Substitutions in a nanobody against a bacterial phosphoribosyltransferase domain-containing protein

A glutamine on a strand near the target's N-terminus stood out at the binding site, where it met several residues of the nanobody's CDR2. Nearby, an acidic strand and loop ran alongside CDR3. All structures and binding outcomes described here were computed, and none was measured.

Target sequence: MKGVLVSKVPQHYQILYSKEQIDERIQALGKEIDSWIDTTSPSGSRDVLALPVMRGGLYFFADLSRAMENSLEVNPVQSWAYNGEENTALPTGVTVRFSDLPVKGRRVLVIDDICDSGRTLKTIHEDLTARGAAEVQVVVLVRRAVGEPSFSPQWCGFEYDGPEWFVGYGMDDGSRWRNLPEIYLVN

Starting nanobody sequence: QVKLEESGGGSVQAGGSLRLSCAASGHISNIVFRGWFRQVPGKEREGVARIMYDGSSTWYADSVRDRFTISQDNAKNTVYLQMNSLKLEDTAIYYCTLAYMERGRIQRVRTVWGQGTQVTVSS

The two are predicted to dock like this:
Amino acid sequence: MKGVLVSKVPQHYQILYSKEQIDERIQALGKEIDSWIDTTSPSGSRDVLALPVMRGGLYFFADLSRAMENSLEVNPVQSWAYNGEENTALPTGVTVRFSDLPVKGRRVLVIDDICDSGRTLKTIHEDLTARGAAEVQVVVLVRRAVGEPSFSPQWCGFEYDGPEWFVGYGMDDGSRWRNLPEIYLVN
Amino acid sequence: QVKLEESGGGSVQAGGSLRLSCAASGHISNIVFRGWFRQVPGKEREGVARIMYDGSSTWYADSVRDRFTISQDNAKNTVYLQMNSLKLEDTAIYYCTLAYMERGRIQRVRTVWGQGTQVTVSS
């Protein structure tokens, strides 16, 4: 029996998905996405542009890409959050800059941590398509079921239909605890 | 299908106590946690307490910490909420919840909700 360890993790954080569950699922996702890269390449090209959404998607993308056999060109992007006509950085949102992304004619993989309604991911998908991407696919770590979604990612790690907030594995609580190797419920 | 039935609600004077129970019936497997939410009319539901099925931890909302205690009897498929030192602001409809994992190509955690039981605290 392991000895009791003094944890620095807040006592009220409760594990929803363990490190082992995440590791196993990521290996399976890597194989599924590899299959997509292999089977949808009519010229034999495996040229895929990966857009990990920062910062929540950082840890998921790092582990996911390392579970794949195919190489990816990587261009991290900022979180997709819109604030109407304002261009300033607000505490609640970040504007994504696509001006330099080489998406035209490319197969694109977007990697993010959470999909709730799907509205943000739908906007991203539509914008990349309008910029000339040949194909846009989306993978998220956790999909939260909220009624009828406006967009469904091609792949998701896990699904959870409760209202609680997630922390760990890239997801933060007040800018803290993204580095935890599990996914926790915090409220 | 899993069904949840709350009991133990009612009216009580401020400072009093109530104990809520929620029994689950139907086919029940792979439970992750049980919990309680409450809703004051005109407001969003809020979490009250949660207990992991394996007994590893409990969580309480700040507004009820040290006054409410969640517990469970896994053999009876029942979760309890002991509510002590009740306040006027504890008046709400209380819902029990149960979360379980569906295994498949994607692991899904589903939540089941009871119909709710009224708790009314009066001065």

Numbering is sequential along each chain, not an antibody scheme. Every substitution was made in the nanobody and compared with the template, meaning the best design up to that point.

1. R50W, Q107Y and V109K together were predicted to impair binding severely. In the template, R50 of CDR2 hydrogen-bonded to target Q14 and the N187 backbone, packed against L185 and formed a salt bridge with E164. In CDR3, Q107 hydrogen-bonded to target Q21, while V109 lay against target L16, Y17 and Y160. The variant had no reliable pose. Removing a polar anchor and crowding a charge into a hydrophobic patch were both plausible causes.

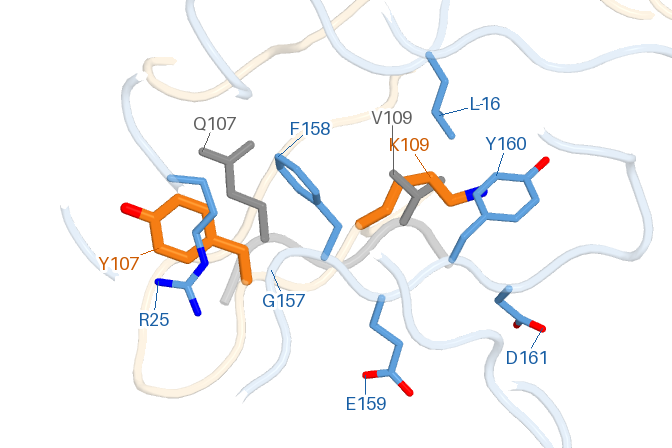
Q107Y and V109K near target L16 and F158–D161, with old side chains in gray, new ones in orange and target residues in blue. Throughout, dashed lines are the polar contacts of just the one model drawn; the text counts only contacts that most of the models share.

2. S57R with W59F, both in CDR2, scored below the template. S57 had hydrogen-bonded to target Q14 through its backbone and side chain, whereas R57 made no lasting contact. The smaller ring of F59 lay against target Y13 and Q14 instead of H12 and N187, and nanobody R50 lost its packing on L185. The new contacts apparently did not repay these losses.

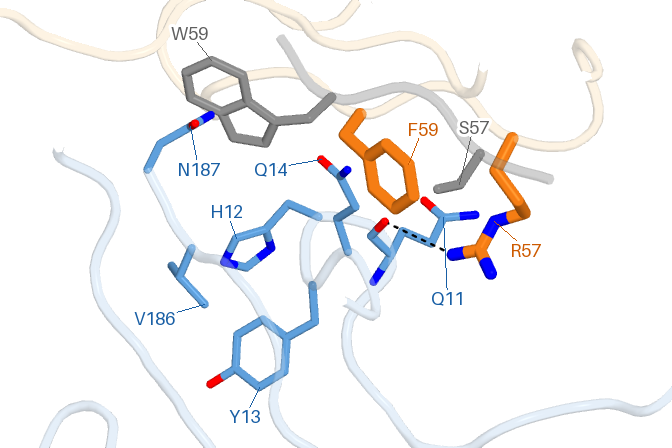
W59F and S57R with target H12, Y13, Q14 and N187.

3. The combination R50N, I106N and V109N was far less likely to bind, by the model. I106 of CDR3 had packed against target C156, F158 and E159. No dependable complex emerged, possibly because asparagine lacked the reach of R50 and the hydrophobic character of the other two residues.

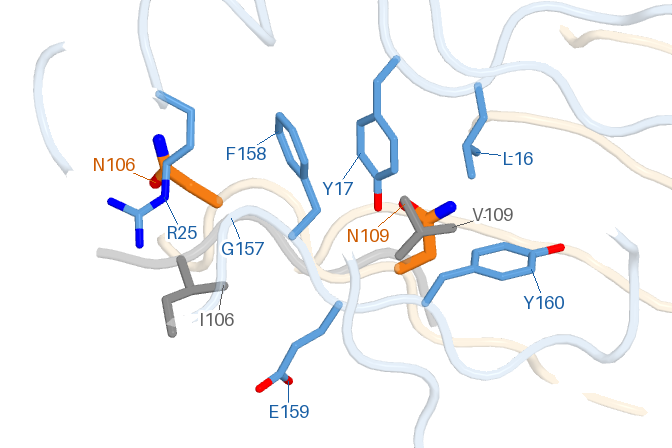
V109N and I106N with target L16, Y17 and F158–Y160.

4. S57I, V109L and T111D were predicted to be very harmful as a set. The hydroxyls of S57 and of T111 in CDR3 had hydrogen-bonded to target Q14 and D161, respectively. Isoleucine has no hydroxyl, aspartate could repel D161, and leucine is less suited than valine to a strand-like backbone. The pose was too uncertain to separate these explanations.

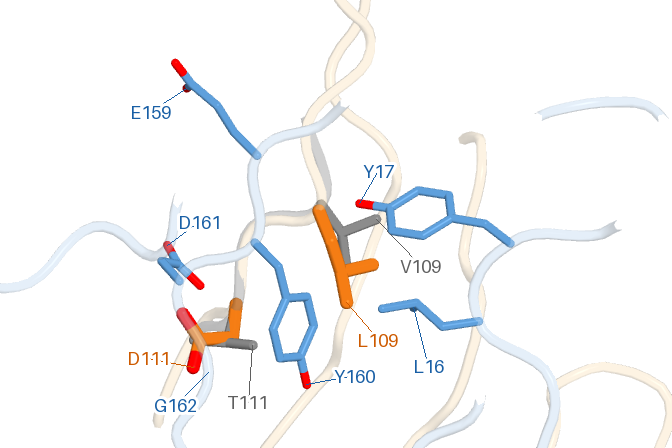
V109L and T111D with target L16, Y17, Y160 and D161.

5. With R50N and I51P, the design scored far below the template. I51 had only grazed target Q14, but proline could have distorted the strand supporting CDR2, compounding the loss of the arginine's contacts. The variant could not be placed with confidence.

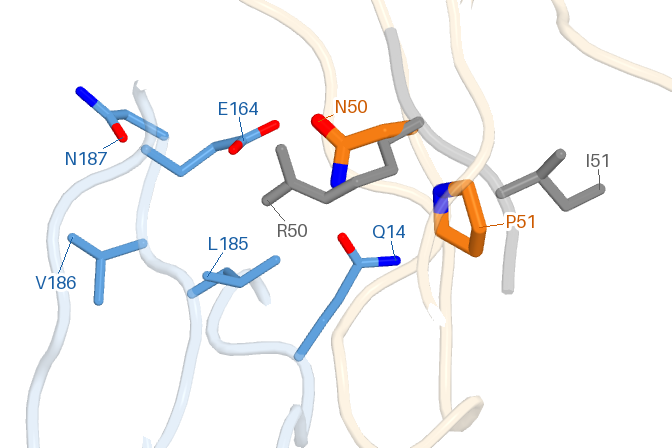
R50N and I51P with target Q14, E164, L185 and N187.

6. F33Y with R110T was predicted to bind much worse. F33 of CDR1 had rested on target Y160 and L185, where an added hydroxyl might have lacked room or a partner. R110 of CDR3 had little contact with target D161, although its charge complemented that acidic stretch. Without a credible pose, the size of the decline remained unexplained.

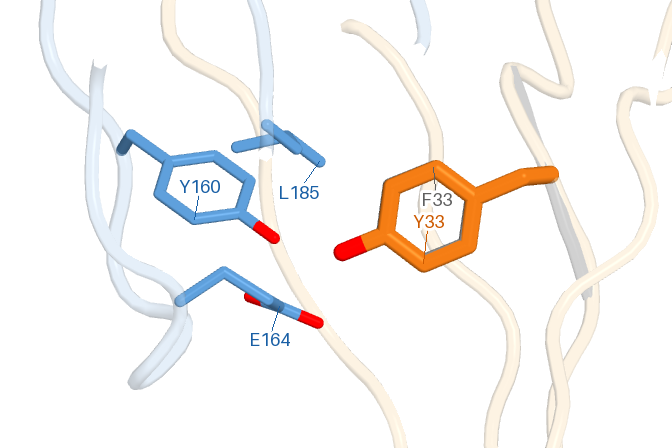
F33Y with target Y160, E164 and L185.

7. R108P and T111I made binding much less likely, by the model, and left the pose unresolved. R108 of CDR3 had formed a salt bridge with target E159, and its neighbors Q107 and V109 made backbone hydrogen bonds with the same residue. Proline removed the charge and could have disturbed this strand pairing, while isoleucine removed the hydroxyl that bonded to target D161.

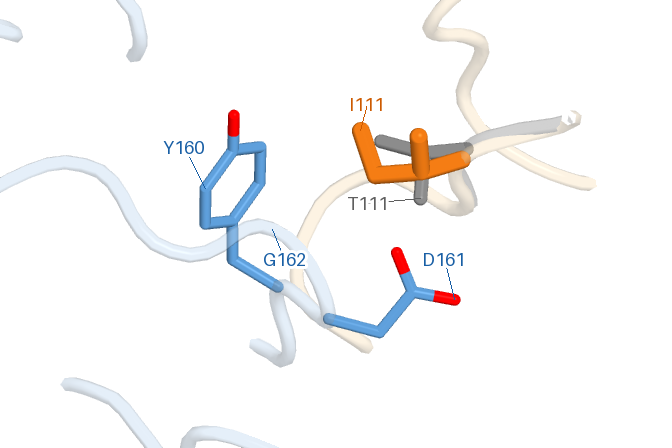
T111I with target Y160, D161 and G162.

8. R50N paired with M101L also scored far below the template, with no convincing pose. M101 of CDR3 had only brushed target Y17 and Q21, and leucine is a conservative replacement. The loss of R50 was therefore the likelier cause, although it was not tested alone.

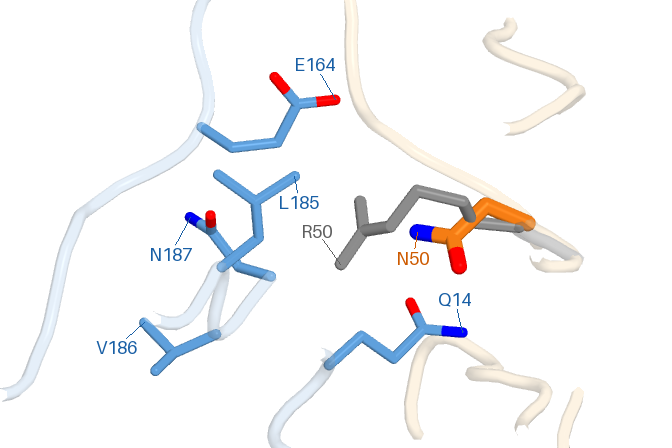
R50N with target Q14, E164, L185 and N187.

9. R50Q and R105H were predicted to impair binding greatly. R105 of CDR3 had formed a salt bridge with target E32 while lying near the like-charged R25, so a mostly neutral histidine could remove both attraction and repulsion. Glutamine at position 50 could still form hydrogen bonds but lacked arginine's length and charge. No stable placement was found.

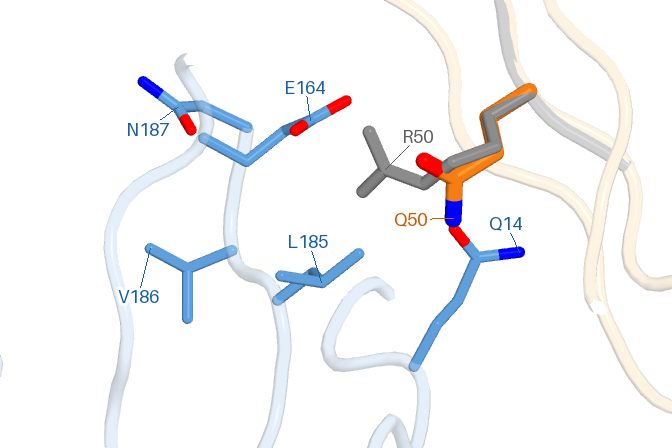
R50Q with target Q14, E164, L185 and N187.

10. V32I in CDR1 with T58S in CDR2 was predicted to improve binding, and both entered the template. Position 32 had no steady target contact before or after, and position 58 still only grazed target Q14, so direct contacts did not explain the gain. Elsewhere, F33 gained packing on target E164 and R108 a salt bridge with D161, while R50 lost its E164 salt bridge and V109 its packing on L16 and Y17. This suggested that the nanobody had settled slightly differently.

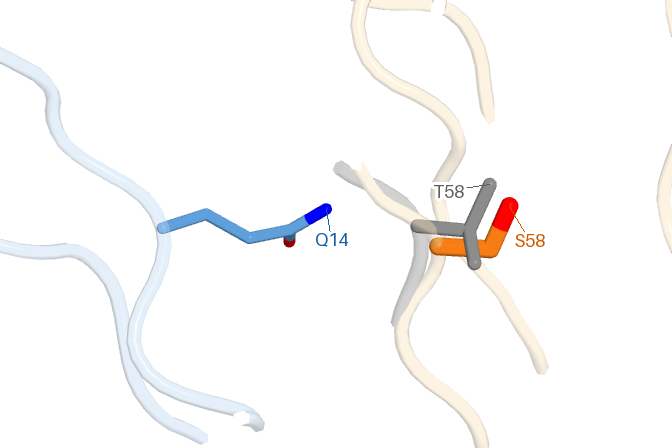
T58S beside target Q14.

11. I106V, Q107L and T111S scored above the new template and were carried forward. V106 kept contact with target E159 but gave up C156 and F158. Q107 had by then retained only its backbone pairing with E159, and L107 preserved this while packing against target F158. S111 hydrogen-bonded to the backbone of target G162, which T111 had scarcely reached in the template. Nonpolar cover for an aromatic ring and a better-placed hydroxyl could both have contributed.

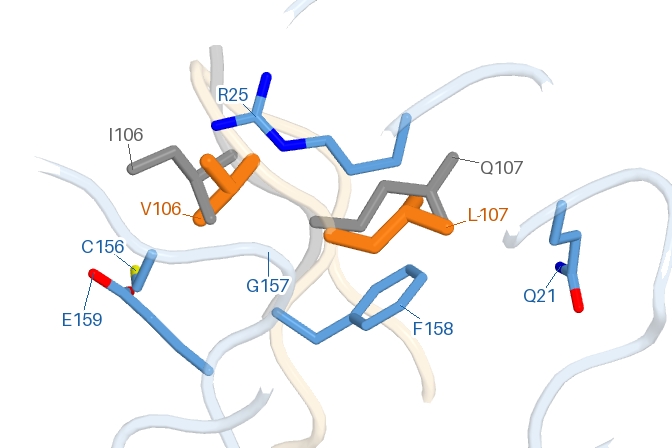
I106V and Q107L with target Q21 and C156–E159.

12. S58Q with R110Y was predicted to be strongly harmful. S58 had been marginal to the interface, but R110 now formed a salt bridge with target D161, which tyrosine could not replace. That loss was the more evident explanation, though the modelled complex was unreliable.

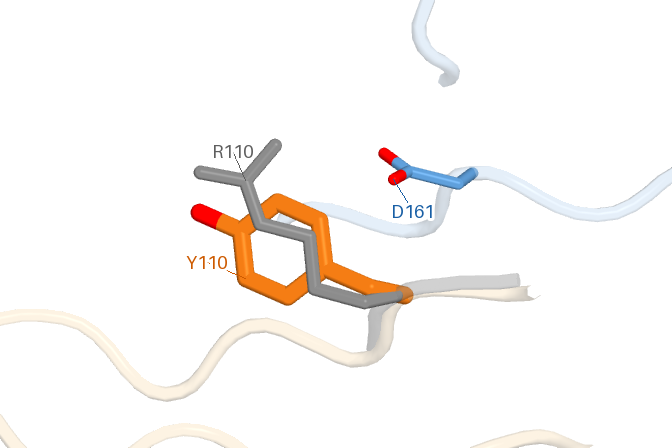
R110Y beside target D161.

13. After M52V and S111F, the nanobody was predicted to bind worse. V52 of CDR2 packed on target Q14, as methionine had. F111 exchanged the hydrogen bond to target G162 for packing along Y160–G162. M101 and L107 gained contacts, but S57 lost its backbone bond to target Q14, W59 left H12 and F33 left E164. The bulky ring or the shorter valine may have shifted the binder.

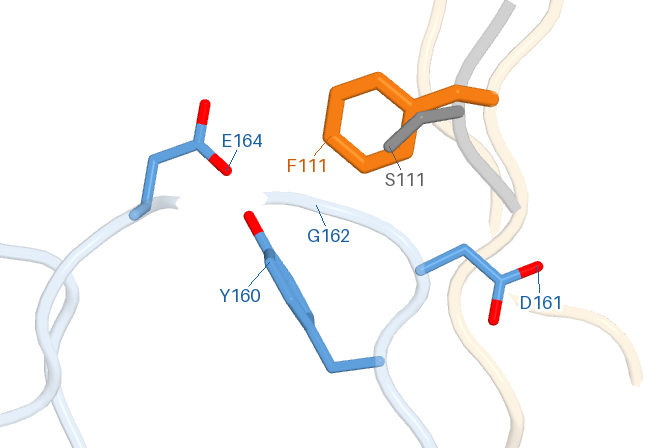
S111F with target Y160, D161, G162 and E164.

14. V106I, L107G and S111T scored below the template. I106 made only glancing contacts, and T111 bonded to target D161 instead of G162. G107 kept the backbone pairing with target E159 but had no side chain to cover F158, and its flexibility may have added a cost. I32 gained packing on target L16, while R108 lost its D161 salt bridge.

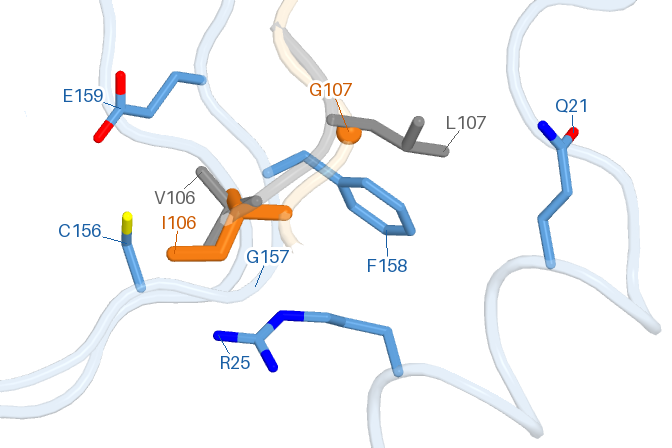
V106I and L107G with target R25 and G157–E159.

15. R50N with L107E was predicted to bind far worse and gave no trustworthy pose. R50 had still contacted target Q14, L185 and N187, a span that asparagine probably could not cover. Glutamate replaced the leucine on target F158 with a negative charge near E159.

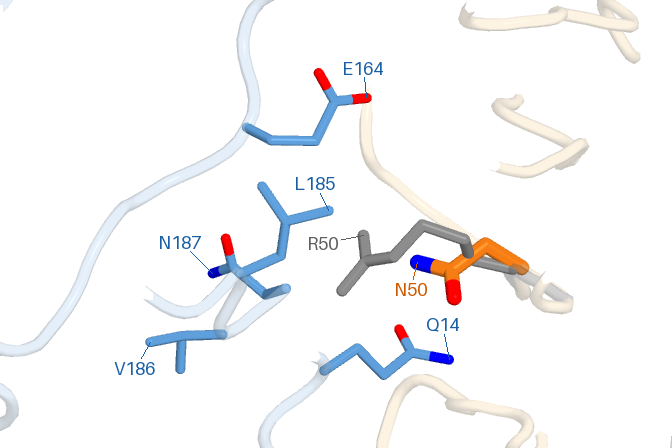
R50N with target Q14, E164, L185 and N187.

16. F33R and R50Q left the design far less likely to bind, by the model. F33 had packed on target E164 and L185, and R50 had also rested on L185. The pose was indeterminate, and nothing suggested that an arginine at position 33 could make up for the loss of the ring and of R50.

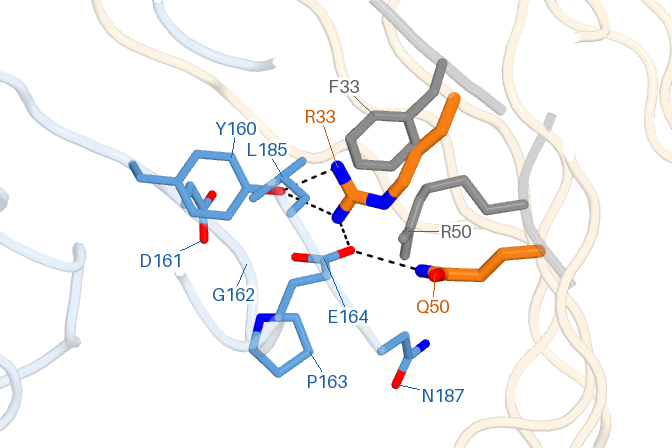
R50Q and F33R with target Y160, E164, L185 and N187.

The best design was that of trial 11, carrying V32I, T58S, I106V, Q107L and T111S. It was predicted to bind far better than the starting nanobody, and its interface was modelled with confidence.

Final nanobody sequence: QVKLEESGGGSVQAGGSLRLSCAASGHISNIIFRGWFRQVPGKEREGVARIMYDGSSSWYADSVRDRFTISQDNAKNTVYLQMNSLKLEDTAIYYCTLAYMERGRVLRVRSVWGQGTQVTVSS

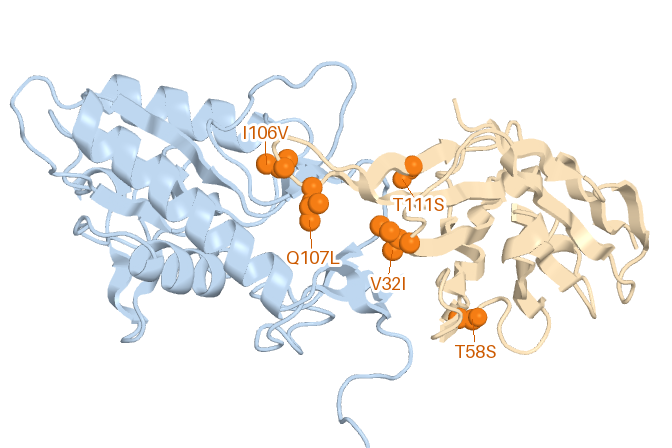
The final complex, with the target in pale blue, the nanobody in pale orange and side chains that differ from the start as orange spheres.

Because every trial combined substitutions, the preferences at individual positions remain inferences. Around target Q14, the predictions favored a long, positive R50 reaching to L185 and N187, a small hydrogen-bonding S57, and the broad ring of W59 against H12 and N187. Hydrophobic F33 covered target L185, and framework F37 and W113 packed on target P163.

Along target F158–G162, the predictions favored a CDR3 paired backbone to backbone with E159 and D161. It carried compact valines at 106 and 109, leucine at 107 over F158, arginines at 108 and 110 facing D161, and a small hydroxyl at 111 for G162. Every design that replaced R50, F33, V109 or R110 scored far below its template. Proline or glycine in the pairing segment, acidic residues facing the acidic stretch, and bulky side chains at 57 or 111 also appeared only in designs predicted to bind worse.